The target is an ABC transporter permease, possibly a single domain of it: MEIPTAKPQKEHEFLNRIVGDWIMTASSGHEAYDPNDPEQVFIEKVRSIGGLWIIGEGTGKMPDGTSMTAVITVGFDPAKGNFVGTWVGSMMTNLWVYKGWLEEDGKTLTLEAEGPAFDGSGDTATYHDVLVLHDDNHRSFSGSVKQPDGTFKTFMTSEFRRKT

The starting design is a 92-residue minibinder: MTTKEMLEKFLNENPEAAEFILDFVKNNGMDLDKMTGEQVATLIVNIAIHVMKGFIPGEATAELLSAGPNGDLSDEDVEEVRELIKELAAQQ

Folding the sequences together gives this model.
Amino acid sequence: MEIPTAKPQKEHEFLNRIVGDWIMTASSGHEAYDPNDPEQVFIEKVRSIGGLWIIGEGTGKMPDGTSMTAVITVGFDPAKGNFVGTWVGSMMTNLWVYKGWLEEDGKTLTLEAEGPAFDGSGDTATYHDVLVLHDDNHRSFSGSVKQPDGTFKTFMTSEFRRKT
Amino acid sequence: MTTKEMLEKFLNENPEAAEFILDFVKNNGMDLDKMTGEQVATLIVNIAIHVMKGFIPGEATAELLSAGPNGDLSDEDVEEVRELIKELAAQQ
């Protein structure tokens, strides 16, 4: 066999805590989920690839009936010493390519990527997609963008609860 | 629903995005009167697109994405958006 075998380390085990099914319960400060109406539900199914990667597929439906799908992949590369991954969504053509790190609190995964600037200039800007695993059943996902002074400003936050 | 009503609903549905837009305009010294209609439309659509990374379901968000820089907004629609953002920024 020529395929290398790797064993999960603590960074991979952090990712493995995210495996399972999740329902978005709030977005940008208001309740986003009605468990009795499947047409209003955004669900993310997260599975493991060999204990080394996670892949999350989010699906939902817009009020006009349009379906949305997004896929996130996240791994940790010991040779680089950082998390790696991608994000793609059915509403945009930009491939988001992540470099990431776990913050000192052990609960916050920051995924940095370049993407189109908000101002429509055609330039790129630096974004942080921040995942906080508050406990095994509650996580949040925030988007933020680097400001001219070097700080990051959040423009959205979504809350997810594990589907029992 | 008018374009202004749609934008107001979007901002109410997405308070963090609303704060971001107003801070971005204010802190960057942005003169909305010097921006073309295409630039104003692109700013709003780009914000809506990035909000969608959080799977935020909303009628106003969906309408803004469909109306985007592909030419669905009239000059009057763009001007209403410009005036609304200026009004909100001046209140800060």

The site lies across the target's strands and neighboring loops. Binder helix 2 sits against target Phe118, Val145, Lys153 and Phe155, while helix 3 runs from Phe118 toward Trp87, Trp96 and Asp129. The binder's next loop and helix 4 meet a methionine-rich patch. All structures and binding effects here are computed, and only experiments could confirm them.

## Step 1: F24Y

Binder Phe24, on helix 2, just grazes target Asp119. Does adding a hydroxyl help?

F24Y is predicted to weaken binding, so the starting design remains the baseline. The variant has no reliable pose from which to read a cause.

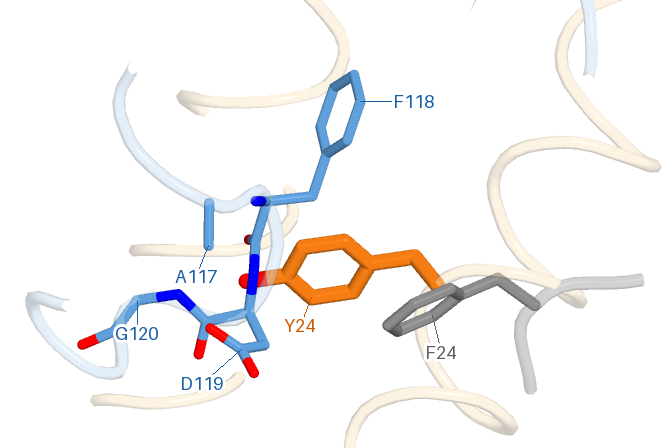
F24Y overlaid on the baseline pose near target Phe118 and Asp119, with the old side chain gray, the new one orange and target residues blue. Here and below, any dashes link polar atoms that lie close in one sampled model; a bond that most other predictions lack is treated as absent in the text.

## Step 2: L43K

Binder Leu43, on helix 3, rests against target Phe118. Can lysine take its place?

Computed binding goes down, and leucine stays. The variant cannot be placed with confidence, but a charge plausibly suits the aromatic neighbor poorly.

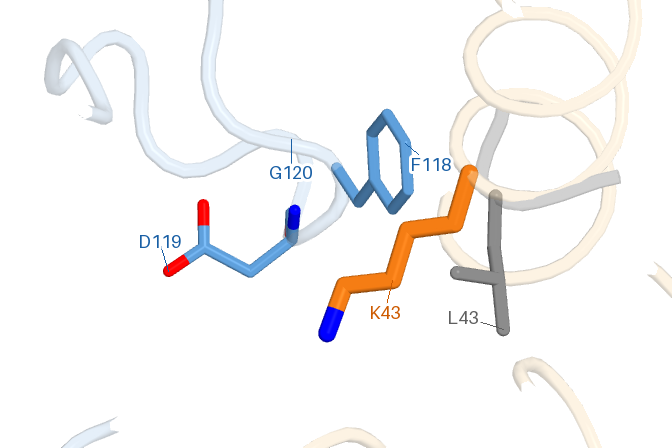
L43K beside target Phe118, Asp119 and Gly120.

## Step 3: H50L

Binder His50 sits among target Trp96, Phe118, Tyr127 and Phe155, hydrogen bonding to Tyr127. What happens with leucine, which cannot form that bond?

H50L is predicted to strengthen binding and enters the baseline. Leucine touches the same rings, suggesting that this pocket values a nonpolar occupant above the hydrogen bond.

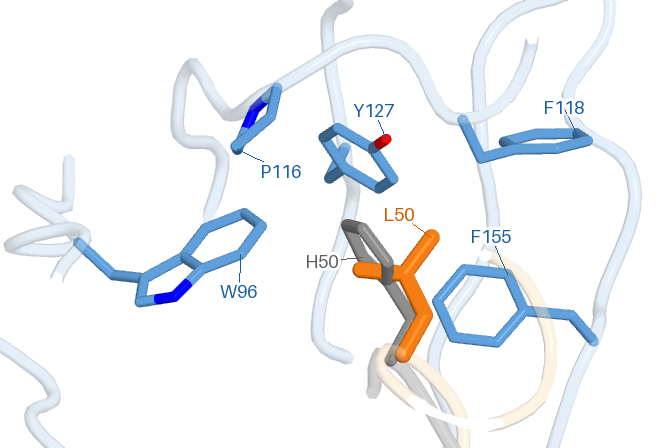
H50L among target Trp96, Phe118, Tyr127 and Phe155.

## Step 4: L43E

Would a negative charge suit the spot where binder Leu43 meets target Phe118?

Computed binding goes down sharply, and the mutation is dropped. No dependable pose emerges. Glutamate may both sacrifice hydrophobic contact and repel nearby target Asp119.

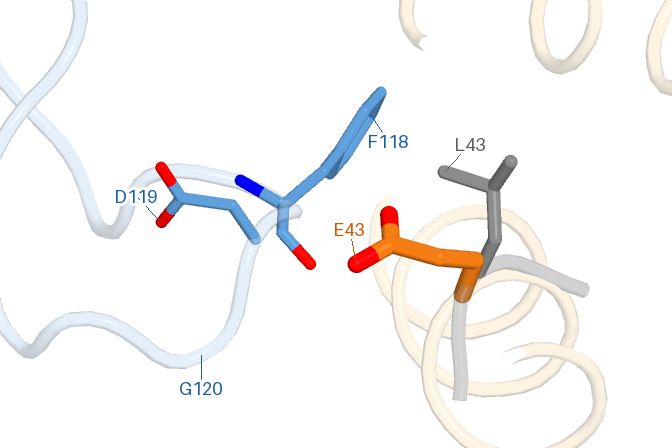
L43E near target Phe118 and Asp119.

## Step 5: F24Y, V51S and K53R

Binder Phe24 now contacts target Phe118 and Asp119, and binder Val51 touches target Phe155 and Met156. Binder Lys53 lies against target Trp87 and Trp96, with a salt bridge to Asp129. How do tyrosine, serine and arginine fare together?

The combination is predicted to strengthen binding greatly and becomes the baseline. Tyr24 touches target Phe118, while Ser51 makes only faint contact. Arg53 keeps lysine's partners and adds target Met92, Met156 and a hydrogen bond to Tyr98. Its broad guanidinium group is a plausible contributor, but no mutation can be credited separately, and F24Y alone was unfavorable earlier.

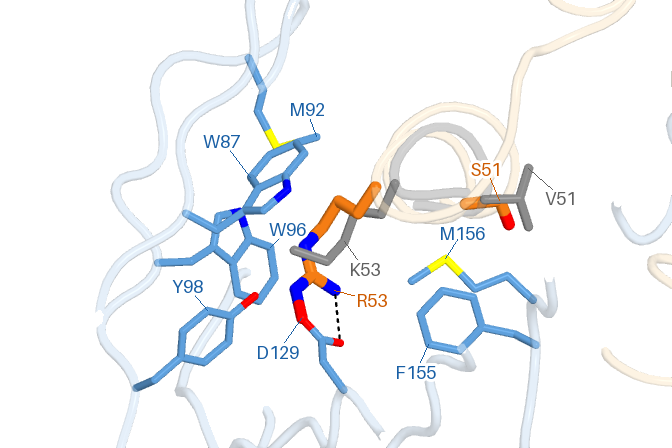
K53R and V51S with target Trp87, Trp96, Tyr98, Asp129 and Met156.

## Step 6: I47Y

Binder Ile47 leans on target Phe118. Is there room for tyrosine?

Computed binding goes up, and I47Y is carried forward. Tyr47 keeps that contact and hydrogen bonds to the backbone of target Phe155, probably helping by bridging two parts of the site.

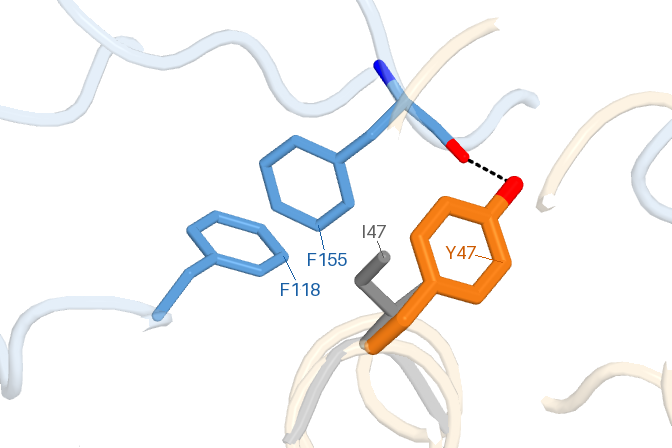
I47Y with target Phe118 and Phe155.

## Step 7: F20I

Binder Phe20 touches target Phe118, Val145, Lys153 and Phe155. Will a smaller hydrophobic residue do?

The mutation is predicted to be deleterious and is set aside. Ile20 reaches only target Phe155, so the ring's breadth appears to matter.

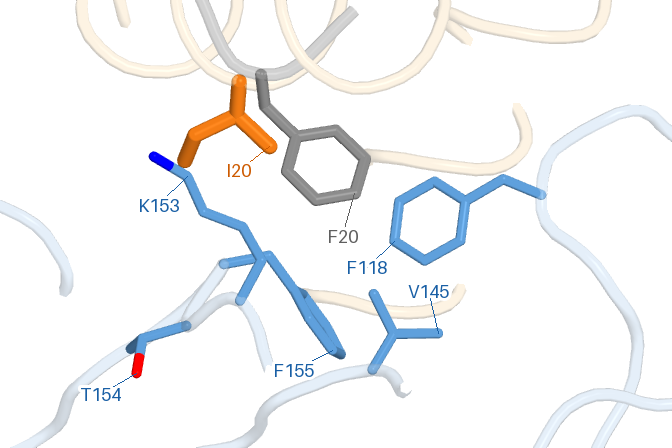
F20I facing target Phe118, Val145, Lys153 and Phe155.

## Step 8: F20V and N46Y

Binder Phe20 spans that same patch, while binder Asn46 touches target Phe118 and hydrogen bonds to its backbone. What if the first shrinks and the second grows?

The pair is predicted to weaken binding, leaving the baseline unchanged. Val20 retains only target Phe155. Tyr46 touches target Phe118 and Gly120 but loses the hydrogen bond. Either loss could be responsible.

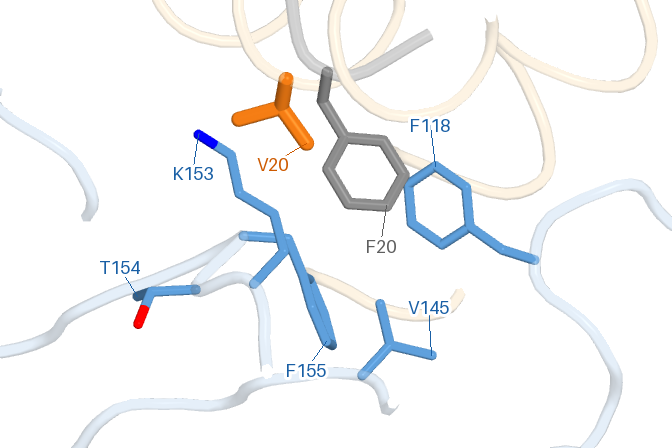
F20V with target Phe118, Val145, Lys153 and Phe155.

## Step 9: N27W and R53L

Binder Asn27 hydrogen bonds to target Gln147, and binder Arg53 engages target Tyr98 and Asp129 beside the tryptophans. Do hydrophobic replacements help?

Computed binding goes down, and neither is kept. Trp27 spreads over target Val145, Gln147, Pro148 and Lys153. Leu53 still meets the tryptophans but gives up the salt bridge and hydrogen bond, which may outweigh the added packing.

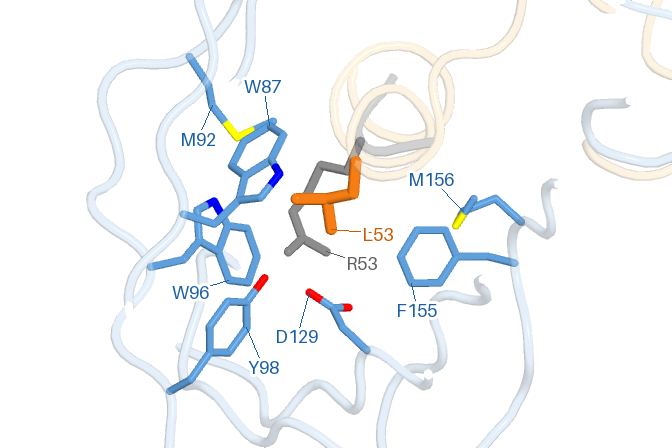
R53L among target Trp87, Trp96, Tyr98 and Asp129.

## Step 10: N27T, N46I and M52W

Binder Asn27 and Asn46 hydrogen bond to target Gln147 and the Phe118 backbone, respectively, and binder Met52 lies on target Met68 and Met91. What does replacing all three do?

The set is predicted to be strongly deleterious and is discarded. Thr27 and Ile46 still touch those partners without the hydrogen bonds, while Trp52 adds target Trp87. Lost polar bonds or tryptophan's bulk could be the cause.

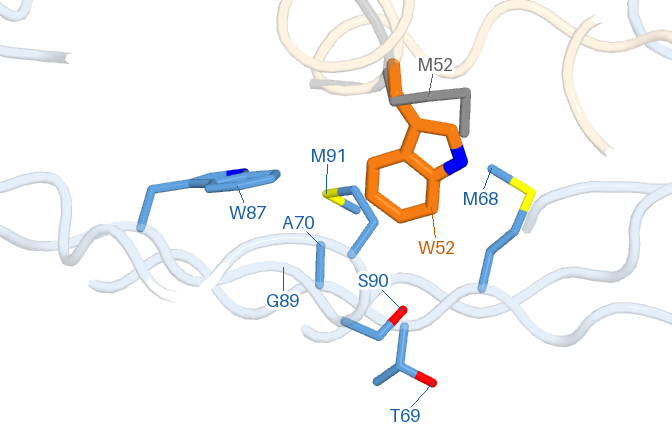
M52W near target Met68, Trp87 and Met91.

## Step 11: G58R

Gly58, in the binder's loop, brushes target Met62 and Pro63. Does a long charged side chain make a difference?

G58R is predicted to be neutral and is not adopted. Arg58 hydrogen bonds to target His30, but binder Leu50 and Phe55 lose contacts, perhaps canceling the gain.

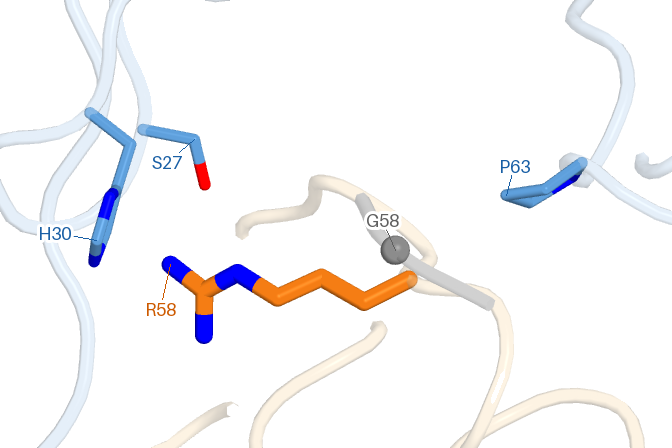
G58R with target Ser27, His30 and Pro63.

## Step 12: N46V, M52V and A62D

Binder Asn46 holds the target's Phe118 backbone, while binder Met52 and Ala62 lie against target methionines. How do two valines and an aspartate compare?

Computed binding goes down steeply, and the baseline stands. Without a trustworthy pose the cause is uncertain, though valine cannot supply asparagine's hydrogen bond and aspartate may be ill suited beside target Met62.

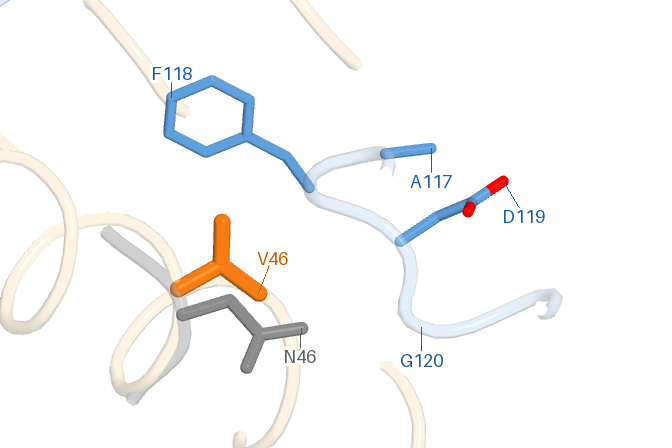
N46V overlaid on the baseline pose near target Phe118 and Asp119.

## Step 13: I49L and F55G

Binder Ile49 only skims target Met91 and Met92, whereas binder Phe55 contacts target Met24, Phe42, Met68 and Ala70. What follows from reshaping one side chain and removing the other?

The pair is predicted to be beneficial and joins the baseline. Leu49 settles against both its methionines, Gly55 makes little contact, and binder Ile56 gains target Tyr33. Closer helix packing or a more flexible loop may offset the missing ring, but their shares cannot be separated.

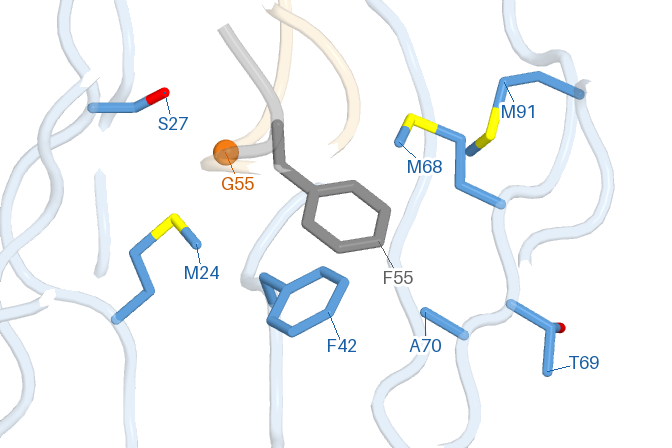
F55G beside target Met24, Phe42, Met68 and Ala70.

## Step 14: F20D and R53V

Binder Phe20 covers the hydrophobic patch by target Lys153, and binder Arg53 pairs with target Asp129. Can aspartate and valine serve instead?

They are predicted to weaken binding greatly and are rejected. Asp20 forms a salt bridge with target Lys153 but loses the ring's other contacts, and Val53 loses target Trp96, Tyr98, Asp129 and Met156. The new charge pair apparently cannot repay these losses.

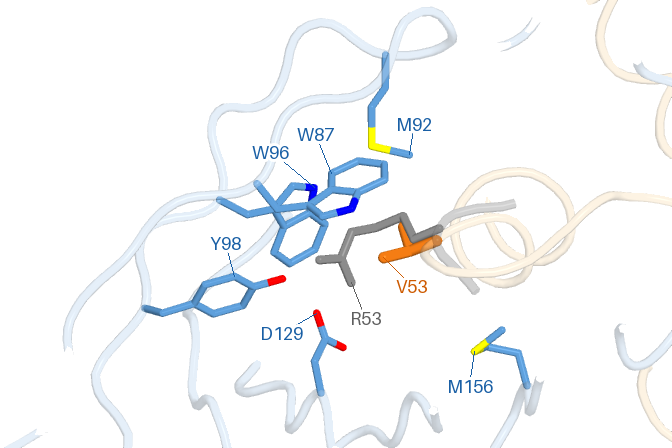
R53V with target Trp87, Met92, Trp96 and Asp129.

## Step 15: L43Q

Binder Leu43 now touches target Phe118 and Asp119. Is an uncharged polar residue acceptable?

Computed binding goes down, so leucine remains. Gln43 keeps only target Asp119. Together with L43K and L43E, this suggests that the position needs nonpolar contact with target Phe118.

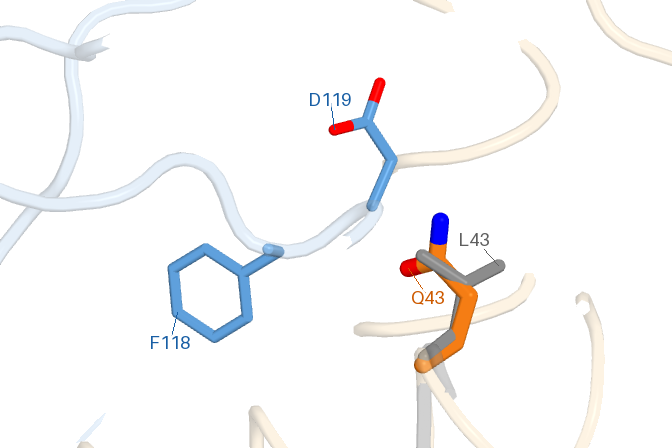
L43Q next to target Phe118 and Asp119.

## Step 16: D23N and N27E

Binder Asp23 forms a salt bridge with target Lys153, and binder Asn27 hydrogen bonds to target Gln147. What if the negative charge moves one helical turn?

Computed binding is about the same, and the baseline is retained. Asn23 takes over the hydrogen bond, while Glu27 touches target Pro148 near the like-charged Asp149. The lost salt bridge may contribute little, or its loss may be compensated.

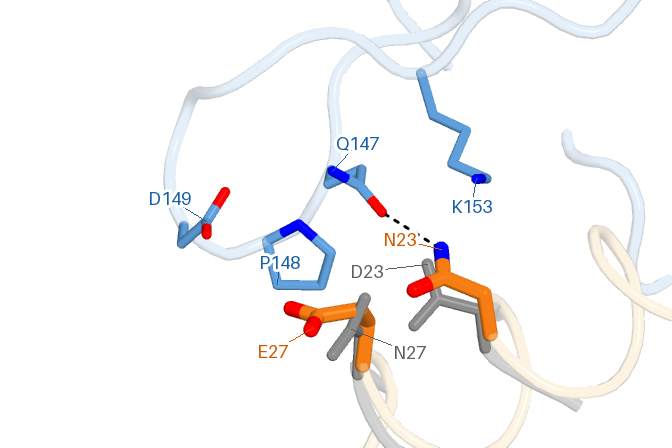
D23N and N27E with target Gln147, Pro148, Asp149 and Lys153.

## Step 17: N14S

Binder Asn14, in a loop, lightly touches target Gly29. Does shortening it matter?

The mutation is predicted to be neutral and is left out. Ser14 has no lasting target contact, consistent with a peripheral position.

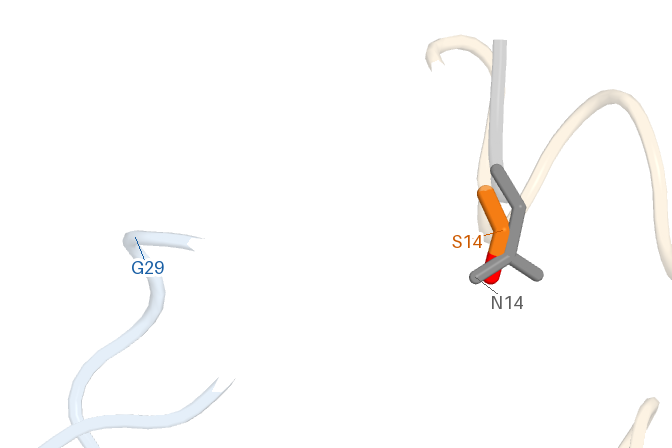
N14S near target Gly29.

## Step 18: T42H and G54Q

Binder Thr42 grazes the target's Phe118 loop, and the backbone of binder Gly54 hydrogen bonds to target Ser158. Do larger residues help?

The pair is predicted to be deleterious and is not kept. His42 remains marginal, while Gln54 keeps the backbone bond, hydrogen bonds to target Asp129 and contacts Phe141 through Gly143 and Met156. These gains do not explain the result, although binder Arg53 loses target Met156, hinting at crowding.

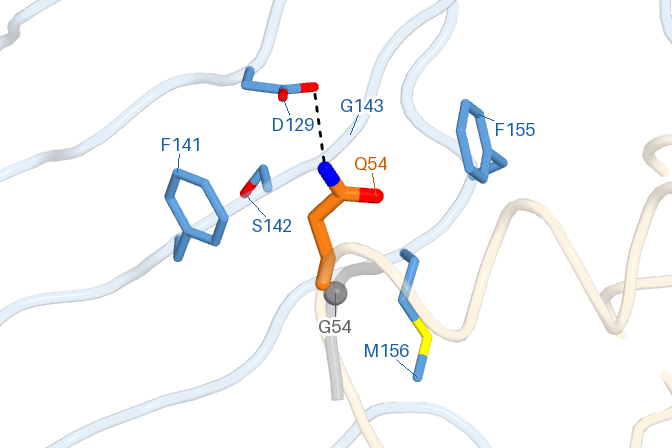
G54Q among target Asp129, Phe141 and Met156.

## What the target wants

The best design comes from step 13. It carries F24Y, I47Y, I49L, H50L, V51S, K53R and F55G, and is predicted to bind far more strongly than the start: MTTKEMLEKFLNENPEAAEFILDYVKNNGMDLDKMTGEQVATLIVNYALLSMRGGIPGEATAELLSAGPNGDLSDEDVEEVRELIKELAAQQ

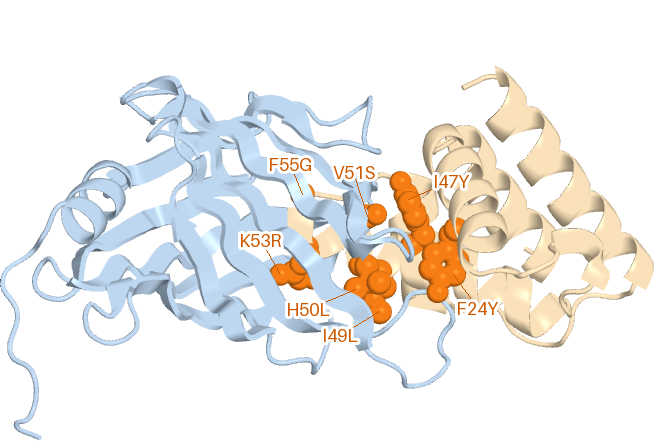
The final complex, with the target pale blue, the binder pale orange and side chains that differ from the start as orange spheres.

The predictions favor surrounding target Phe118 and Phe155 with hydrophobic binder residues: a broad ring at 20, leucines at 43 and 50, and a tyrosine at 47 that also bonds to the target backbone. Combined mutations suggest, less directly, keeping binder Asn46 for its backbone bond, Arg53 against the target's tryptophans and Asp129, and binder Leu49 and Met52 against the methionines.

They disfavor charged or polar residues at binder position 43, smaller ones at 20, and combinations that put a short nonpolar residue at 53. Extra contacts alone promise little: the variant with Gln54 gains several yet has lower computed binding, while the favored design does without the ring of Phe55.